The target was an IrrE N-terminal-like domain-containing protein from Aneurinibacillus, and the sequence used may be only one domain of it. The binder was a minibinder of 86 residues.

Target sequence: MFDLSLYKPTYVENWIEEVYQTNGILTPADMDIERIAEVFGGKVVDTKAKSHVRWEDDEDNFFVIFLNNALDELSKRSDFHHELCHPLQHAGNQERIPEAFKELQERQARTFQLYASIPFFMLRKLPIPQYENEAIDVLSKEFRVPYELAAERLHQIRRRLLQVRLDIQFSTYIQEEERKINGEMIRYKLND

Starting binder: MLSKEELFEKLKSSSDGIKLIESVILSLAKDAGVPNIPPDFAKKSAYVIIPNASSYEELVELIVDRLESREIYVPESAVIEKLEKL

Predicted starting complex, target first:
């Protein structure tokens, strides 16, 4: 089992956790997408078309997430969390924005999807196997998301844990180099 | 203009790689509207990213993810564009 204690949740992750916990969404079993949509002020409906979301920039901020009814349950959950990002974090009509700005918004939606579909505060309570393939299977099964989404989340968390560990080592290294330089300058002055 | 492989090898093989990646990260953060990132963040990022990238593609992903950990969002295409100008 890898050490999750070094993980530093982002502001967005902490916000998702607060909203989920305040509304009694505490475990993966609690993650009913229709309930989650309602908690954030919207609803879910089926469509024959590609999954998407519609909302108006008004005081209600009401949104409707349309999920492709040809998708299986896991894929619907994946699409739900991806589309949820747009009314919560993006402004304007997706169809009228410049293409370069669309790419940025879709990157943000992918990252939000990882955070919201597999929240760290729930993940850290699971008995996660040491071997990667088994760990991905546990996440996919528990959170009821596709294997690839679970794999991306696990890899994201591992990268962030590595980054924290290396940040600590780098800071320690710099402090030691500064002590050596300061010590050498003091010693040199004394020997002059 | 260097190929992706030539650029990656240049970044891995010299002390100039640290300064180059530091400049890329500062430029990306500025373009994303965060010109005043914490002191030494870009330098630490270069020291973290360069040793742990095994390919050009992984270098791009590590830069993206490093910025996202501080809620600075950039698309992969923006990272690639900055790297190509080196």
């Amino acid at each position: 089992m890898f050490d999750l204690s070094l993980y530093k949740p982002t502001y967005v992750e902490n916000w998702i956790e607060e909203v989920y916990q305040t509304n009694g969404i505490l475990t993966p079993a609690d993650m009913d997408i229709e309930r989650i949509a309602e908690v954030f002020g919207g609803k879910v409906v089926d469509t024959k078309a590609k999954s998407h979301v519609r909302w108006e920039d008004d005081e209600d901020n009401f949104f409707v997430i349309f999920l492709n009814n040809a998708l299986d349950e896991l894929s619907k959950r994946s699409d739900f969390h991806h589309e949820l990002c747009h009314p919560l974090q993006h402004a304007g009509n997706q169809e009228r924005i410049p293409e370069a700005f669309k790419e940025l918004q879709e990157r943000q939606a992918r990252t939000f999807q990882l955070y919201a579909s597999i929240p760290f505060f729930m993940l850290r309570k699971l008995p996660i196997p040491q071997y990667e393939n088994e760990a991905i299977d546990v996440l996919s099964k528990e959170f009821r998301v596709p294997y690839e989404l679970a794999a991306e989340r696990l890899h994201q968390i591992r990268r962030r844990l590595l980054q924290v560990r290396l940040d600590i080592q780098f800071s320690t290294y710099i402090q030691e180099e500064e002590r050596k330089i300061n010590g050498e300058m003091i010693r040199y002055k004394l020997n002059d | 203009m260097l190929s992706k492989e030539e650029l990656f090898e240049k970044l891995k093989s010299s002390s100039d790689g640290i300064k180059l990646i530091e400049s890329v990260i500062l430029s990306l953060a500025k373009d994303a509207g965060v010109p005043n990132i914490p002191p030494d963040f870009a330098k630490k990022s270069a020291y973290v990213i360069i040793p742990n990238a095994s390919s050009y593609e992984e270098l791009v992903e590590l830069i993206v993810d490093r910025l996202e950990s501080r809620e600075i969002y950039v698309p992969e295409s923006a990272v690639i564009e900055k790297l190509e100008k080196l």

The site was mostly helical and involved three stretches of the target: T10 to V12 near the N terminus, E103 to Y115, and Q156 to F170. It mixed arginines and acidic residues with polar and hydrophobic side chains. The binder faced it with helices 3 and 4, the following loop and the start of helix 5.

Nothing was measured at the bench; every structure and outcome here came from a prediction model. In each round, a script edited the best design so far, called the reference, and the variant was compared with it.

## Round 1: positions 43 and 66

The edits were K to R at position 43 and R to Q at position 66. This variant's engagement with the target likely faded, and the starting design remained the reference.

In the binder's helix 3, K43 had only grazed target F170, and R43 found no stable partner. In helix 4, R66 had formed a salt bridge with target D167, whereas the neutral Q66 packed against target Q163 and hydrogen-bonded to it. Binder K44 also lost its hydrogen bond to target S171, and binder E61 its salt bridge to target R107. Giving up the D167 charge pair may have been costly, but the two edits could not be separated.

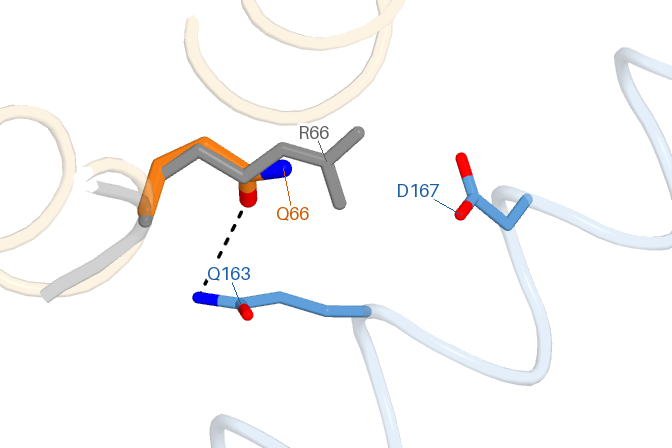
R to Q at position 66 near Q163 and D167, with the old side chain in gray, the new one in orange and target residues in blue. Only one of the repeated predictions is pictured each time, with dashes for its possible hydrogen bonds; the text counts only contacts that most of the models share.

## Round 2: position 47

In the variant with Y to I at position 47, the predicted interaction with the target was weakened, so the edit was dropped.

Both side chains packed against target F170 from helix 3. A tyrosine ring offers a broad, flat face to another aromatic ring, and the smaller, branched isoleucine probably made a poorer partner.

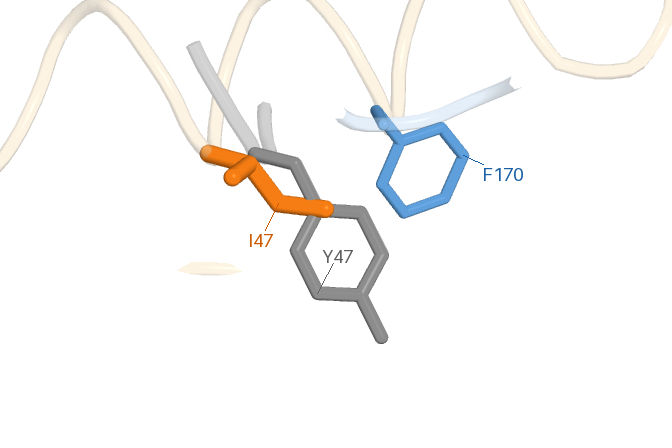
Y to I at position 47, beside target F170.

## Round 3: position 44

Introduced into the reference, K to R at position 44 produced essentially no net change in predicted binding and was not kept.

Binder K44, in helix 3, had packed on target F170 and hydrogen-bonded to S171. R44 instead lay against target D167 and formed a salt bridge with it. The new contacts apparently just compensated for the old ones.

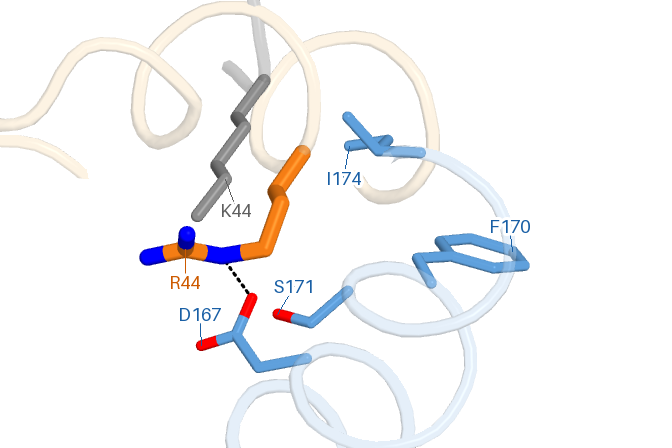
K to R at position 44, with target D167, F170, S171 and I174.

## Round 4: position 77

With S to D at position 77, engagement with the target likely declined, and the reference stood.

Binder S77, in helix 5, had hydrogen-bonded to target E103. Aspartate replaced that hydroxyl with a negative charge close to another negative charge, so repulsion was a plausible cause. The salt bridge from binder E61 to target R107 also disappeared.

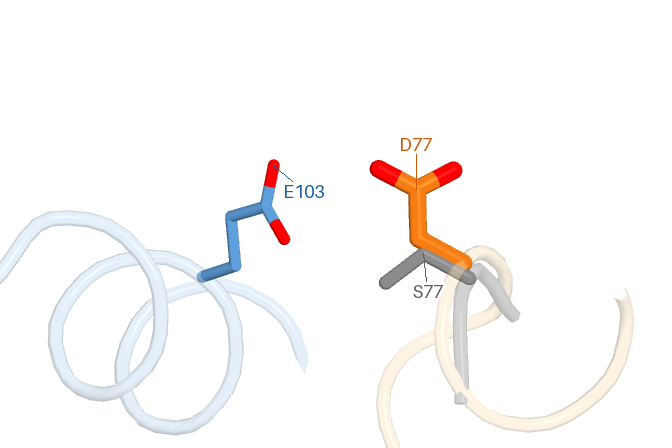
S to D at position 77, next to target E103.

## Round 5: position 71

In the variant with E to P at position 71, the modelled interaction was greatly weakened, and the edit was discarded.

From the loop after helix 4, binder E71 had packed against target T10 and Y11 and hydrogen-bonded to the backbone of Y11 and V12. With proline, the model could not place the binder reliably. Proline has no side-chain group to accept hydrogen bonds and also restricts a loop's shape, and either property could have mattered.

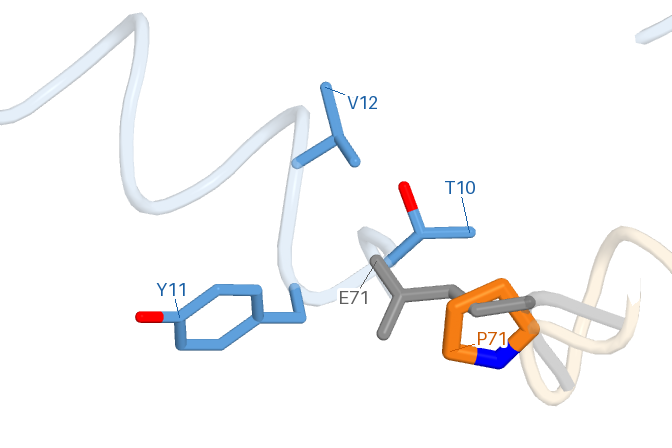
E to P at position 71, with target T10, Y11 and V12.

## Round 6: positions 62 and 68

Introduced together, L to A at position 62 and E to Q at position 68 produced a large loss in predicted binding. Neither was carried forward.

Both positions lay in helix 4. Binder L62 had made only marginal contact with target R159. E68 had packed on target R107 and T111, forming a salt bridge to the first and a hydrogen bond to the second. The variant had no trustworthy docked structure. Removing the charge at 68 was a reasonable suspect, although neither edit was tested alone.

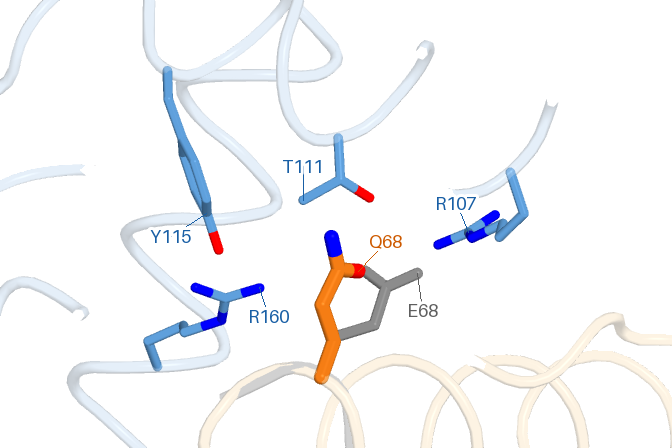
E to Q at position 68, overlaid on the reference pose, with target R107, T111, Y115 and R160.

## Round 7: position 69

With S to D at position 69, engagement with the target likely fell sharply, leaving the reference unchanged.

Binder S69, at the end of helix 4, had rested against target R160. An aspartate might seem a natural partner for arginine, yet the model settled on no convincing arrangement, and the contacts did not explain why. One possibility was crowding of negative charge, since binder D65, E68 and E71 were already nearby.

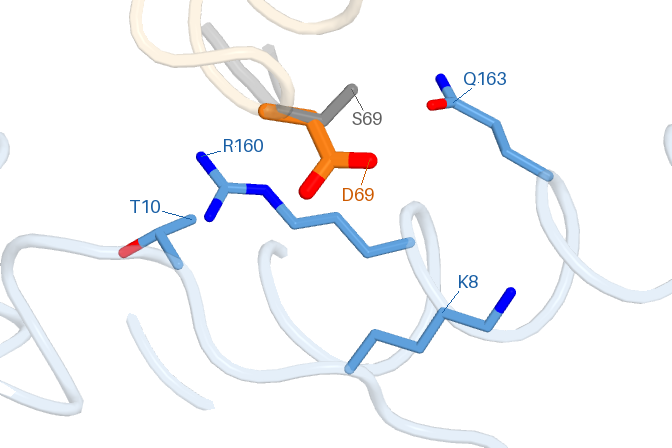
S to D at position 69, with target K8, T10, R160 and Q163.

## Round 8: positions 44 and 76

In the variant with K to R at position 44 and E to K at position 76, the computed interaction was weakened, and the pair was set aside.

R44 again gave up the hydrogen bond to target S171 and formed a salt bridge with D167, this time keeping its packing on F170. In helix 5, binder E76 had just brushed target E103 and R107, while K76 made a backbone hydrogen bond with E103. Because R44 alone had been roughly neutral, suspicion fell on position 76.

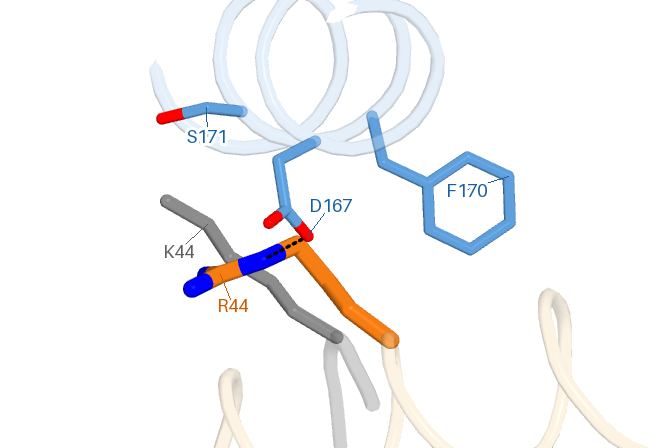
K to R at position 44, with target D167, F170 and S171.

## Round 9: position 76

Introduced alone, E to R at position 76 produced a loss in predicted binding and was not adopted.

R76 hardly reached target E103 and formed no salt bridge, and the faint contact with target R107 was gone. A positive charge may have been unwelcome near R107, but such sparse contacts could not establish that.

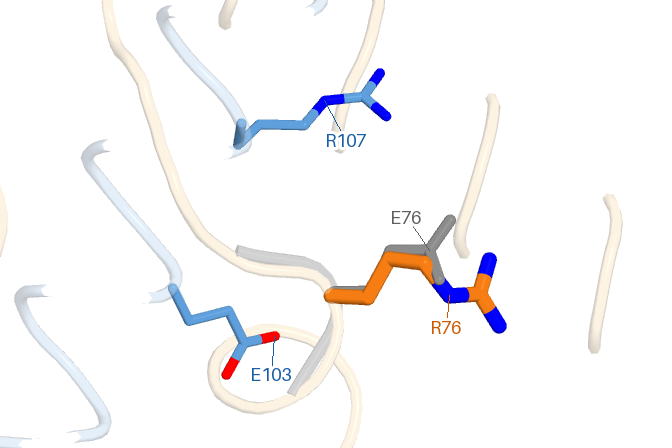
E to R at position 76, near target E103 and R107.

## Round 10: position 71

With E to K at position 71, engagement with the target likely dropped steeply, and the reference was retained.

As with proline, no dependable pose emerged. Lysine is flexible, so loop stiffness could not account for both results. Neither replacement could accept hydrogen bonds from the target backbone at Y11 and V12 through its side chain, which suggested that the glutamate's carboxylate served as an anchor.

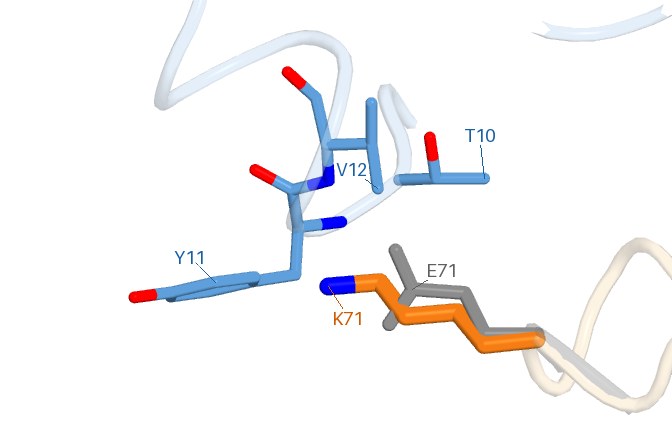
E to K at position 71, overlaid on the reference pose, with target T10, Y11 and V12.

## Round 11: positions 66 and 76

In the variant with R to Q at position 66 and E to K at position 76, the predicted interaction was severely weakened. Both edits were dropped.

The pair removed the charge that binder R66 had offered to target D167 and reversed the charge near target E103 and R107. The binder's placement became uncertain, so no new contacts could be read. Each edit had appeared in an earlier unfavorable pair, and their costs may have accumulated.

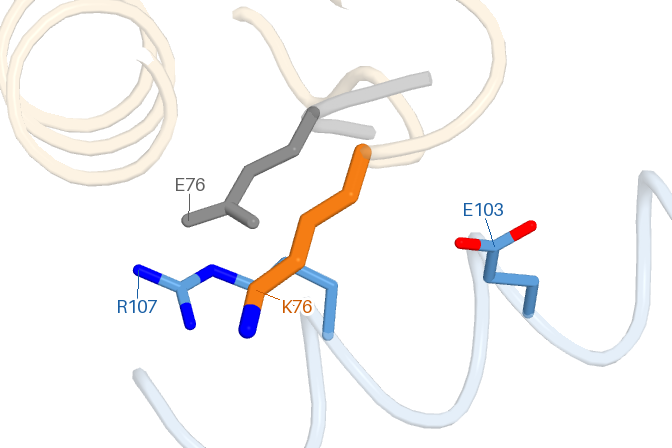
E to K at position 76, with target E103 and R107.

## Round 12: position 64

Introduced into the reference, V to Q at position 64 produced a gain in predicted binding, and this variant became the new reference.

Both residues packed against target R107 from helix 4, so the contacts alone did not explain the gain. Glutamine is longer and more polar, which may have suited an arginine neighbor. It is also generally better accommodated in a helix than valine.

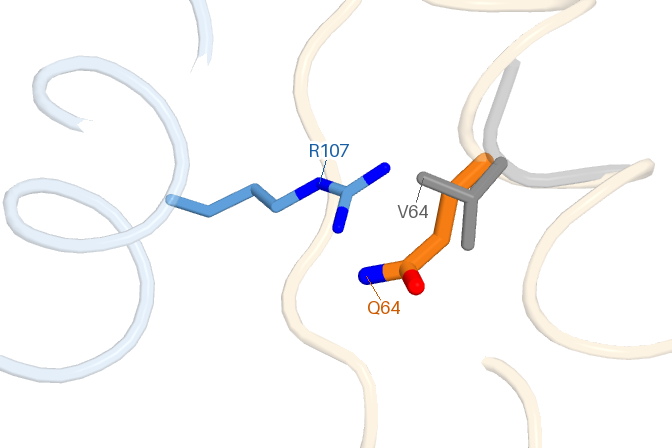
V to Q at position 64, against target R107.

## Round 13: position 76

With E to K at position 76 as the only edit, engagement with the target likely faded. The Q64 design stayed as the reference.

In that reference, binder E76 made a backbone hydrogen bond with target E103, despite their like charges lying close together. K76 kept the bond and removed the apparent repulsion, and binder D65 gained packing on target R159. These contacts did not account for the loss, but lysine and arginine had now each fared worse than glutamate here.

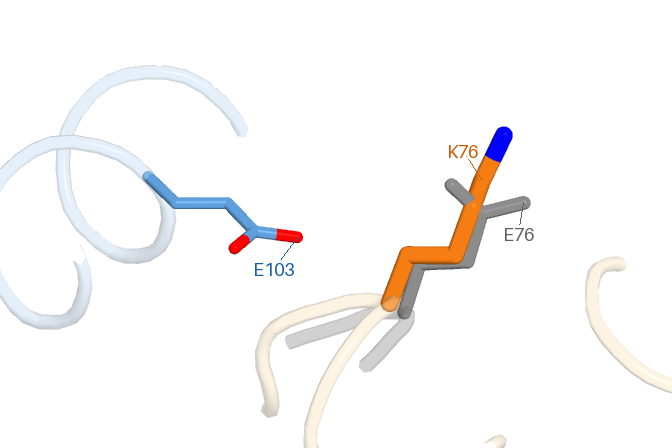
E to K at position 76, beside target E103.

## Round 14: positions 62 and 69

In the variant with L to N at position 62 and S to L at position 69, the modelled interaction was strengthened. Both edits joined Q64 in the reference.

Binder L62 had by now been packing on target R159, which N62 only skimmed. L69 lay against target R160, as serine had. Elsewhere, binder N52 gained packing on target L162, and binder D65 packed on R160 and hydrogen-bonded to Q163, while E68 lost its packing on R107.

Leucine can cover the hydrocarbon part of an arginine without adding charge, which might explain the contrast with aspartate at 69. The gain nevertheless belonged to the pair.

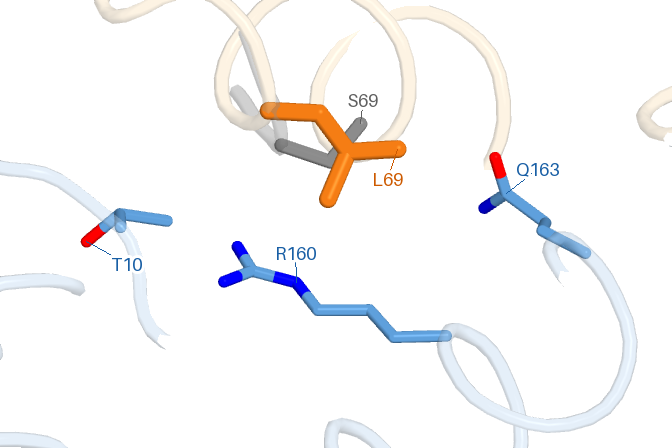
S to L at position 69, with target T10, R160 and Q163.

## Round 15: position 52

Introduced into the reference, N to A at position 52 produced a gain in predicted binding and was carried forward.

Both residues packed on target L162 from helix 3. A methyl group probably suited that hydrophobic neighbor better than a polar amide, and alanine also favors helices. Binder Y73 gained packing on target L104.

Three polar links from binder to target disappeared: K44 to S171, E61 to R107 and R66 to Q163. The first two had also been lost in less favorable variants, so their loss alone was a poor guide to the outcome.

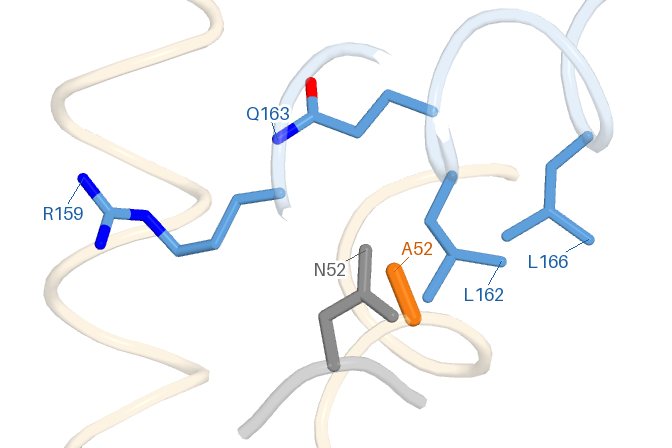
N to A at position 52, with target R159, L162, Q163 and L166.

## The resulting design

The best design came from round 15 and carried A52, N62, Q64 and L69. Its predicted binding was far better than that of the starting design, and its interface was modelled with confidence.

Final binder: MLSKEELFEKLKSSSDGIKLIESVILSLAKDAGVPNIPPDFAKKSAYVIIPAASSYEELVENIQDRLELREIYVPESAVIEKLEKL

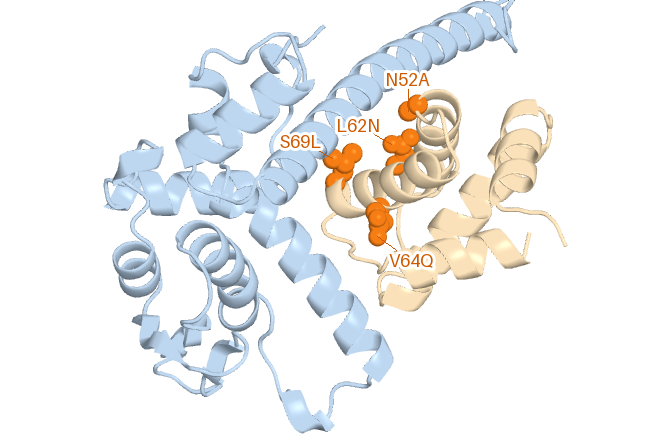
The final complex, with the target in pale blue, the binder in pale orange and the side chains that differ from the start as orange spheres.

## What the predictions favored

Along binder helix 3, the predictions favored close packing on the target's hydrophobic residues: aromatic Y47 and basic K44 on F170, V48 and P51 on L166, and a small nonpolar A52 on L162. Arginine was tolerated at 44.

Along helix 4, they favored complementary charges. Binder E61, D65 and E68 paired with the target's cluster of R107, R159 and R160, while binder R66 paired with D167. Glutamine was preferred to valine at 64. N62 and L69 were favored together, with N62 hydrogen-bonding to target Q163 in the final model, although L69 showed no clear contact there.

In the loop, the clearest preference was for glutamate at 71, bonded to the target backbone at V12. Binder Y73 covered target L104, Q108 and T111, and P75 rested on E103, though neither was varied.

The predictions argued against proline or lysine at 71, aspartate at 69 or 77, a positive charge at 76 and isoleucine at 47. They also cautioned against neutralizing R66 or E68, although those edits were only seen in pairs.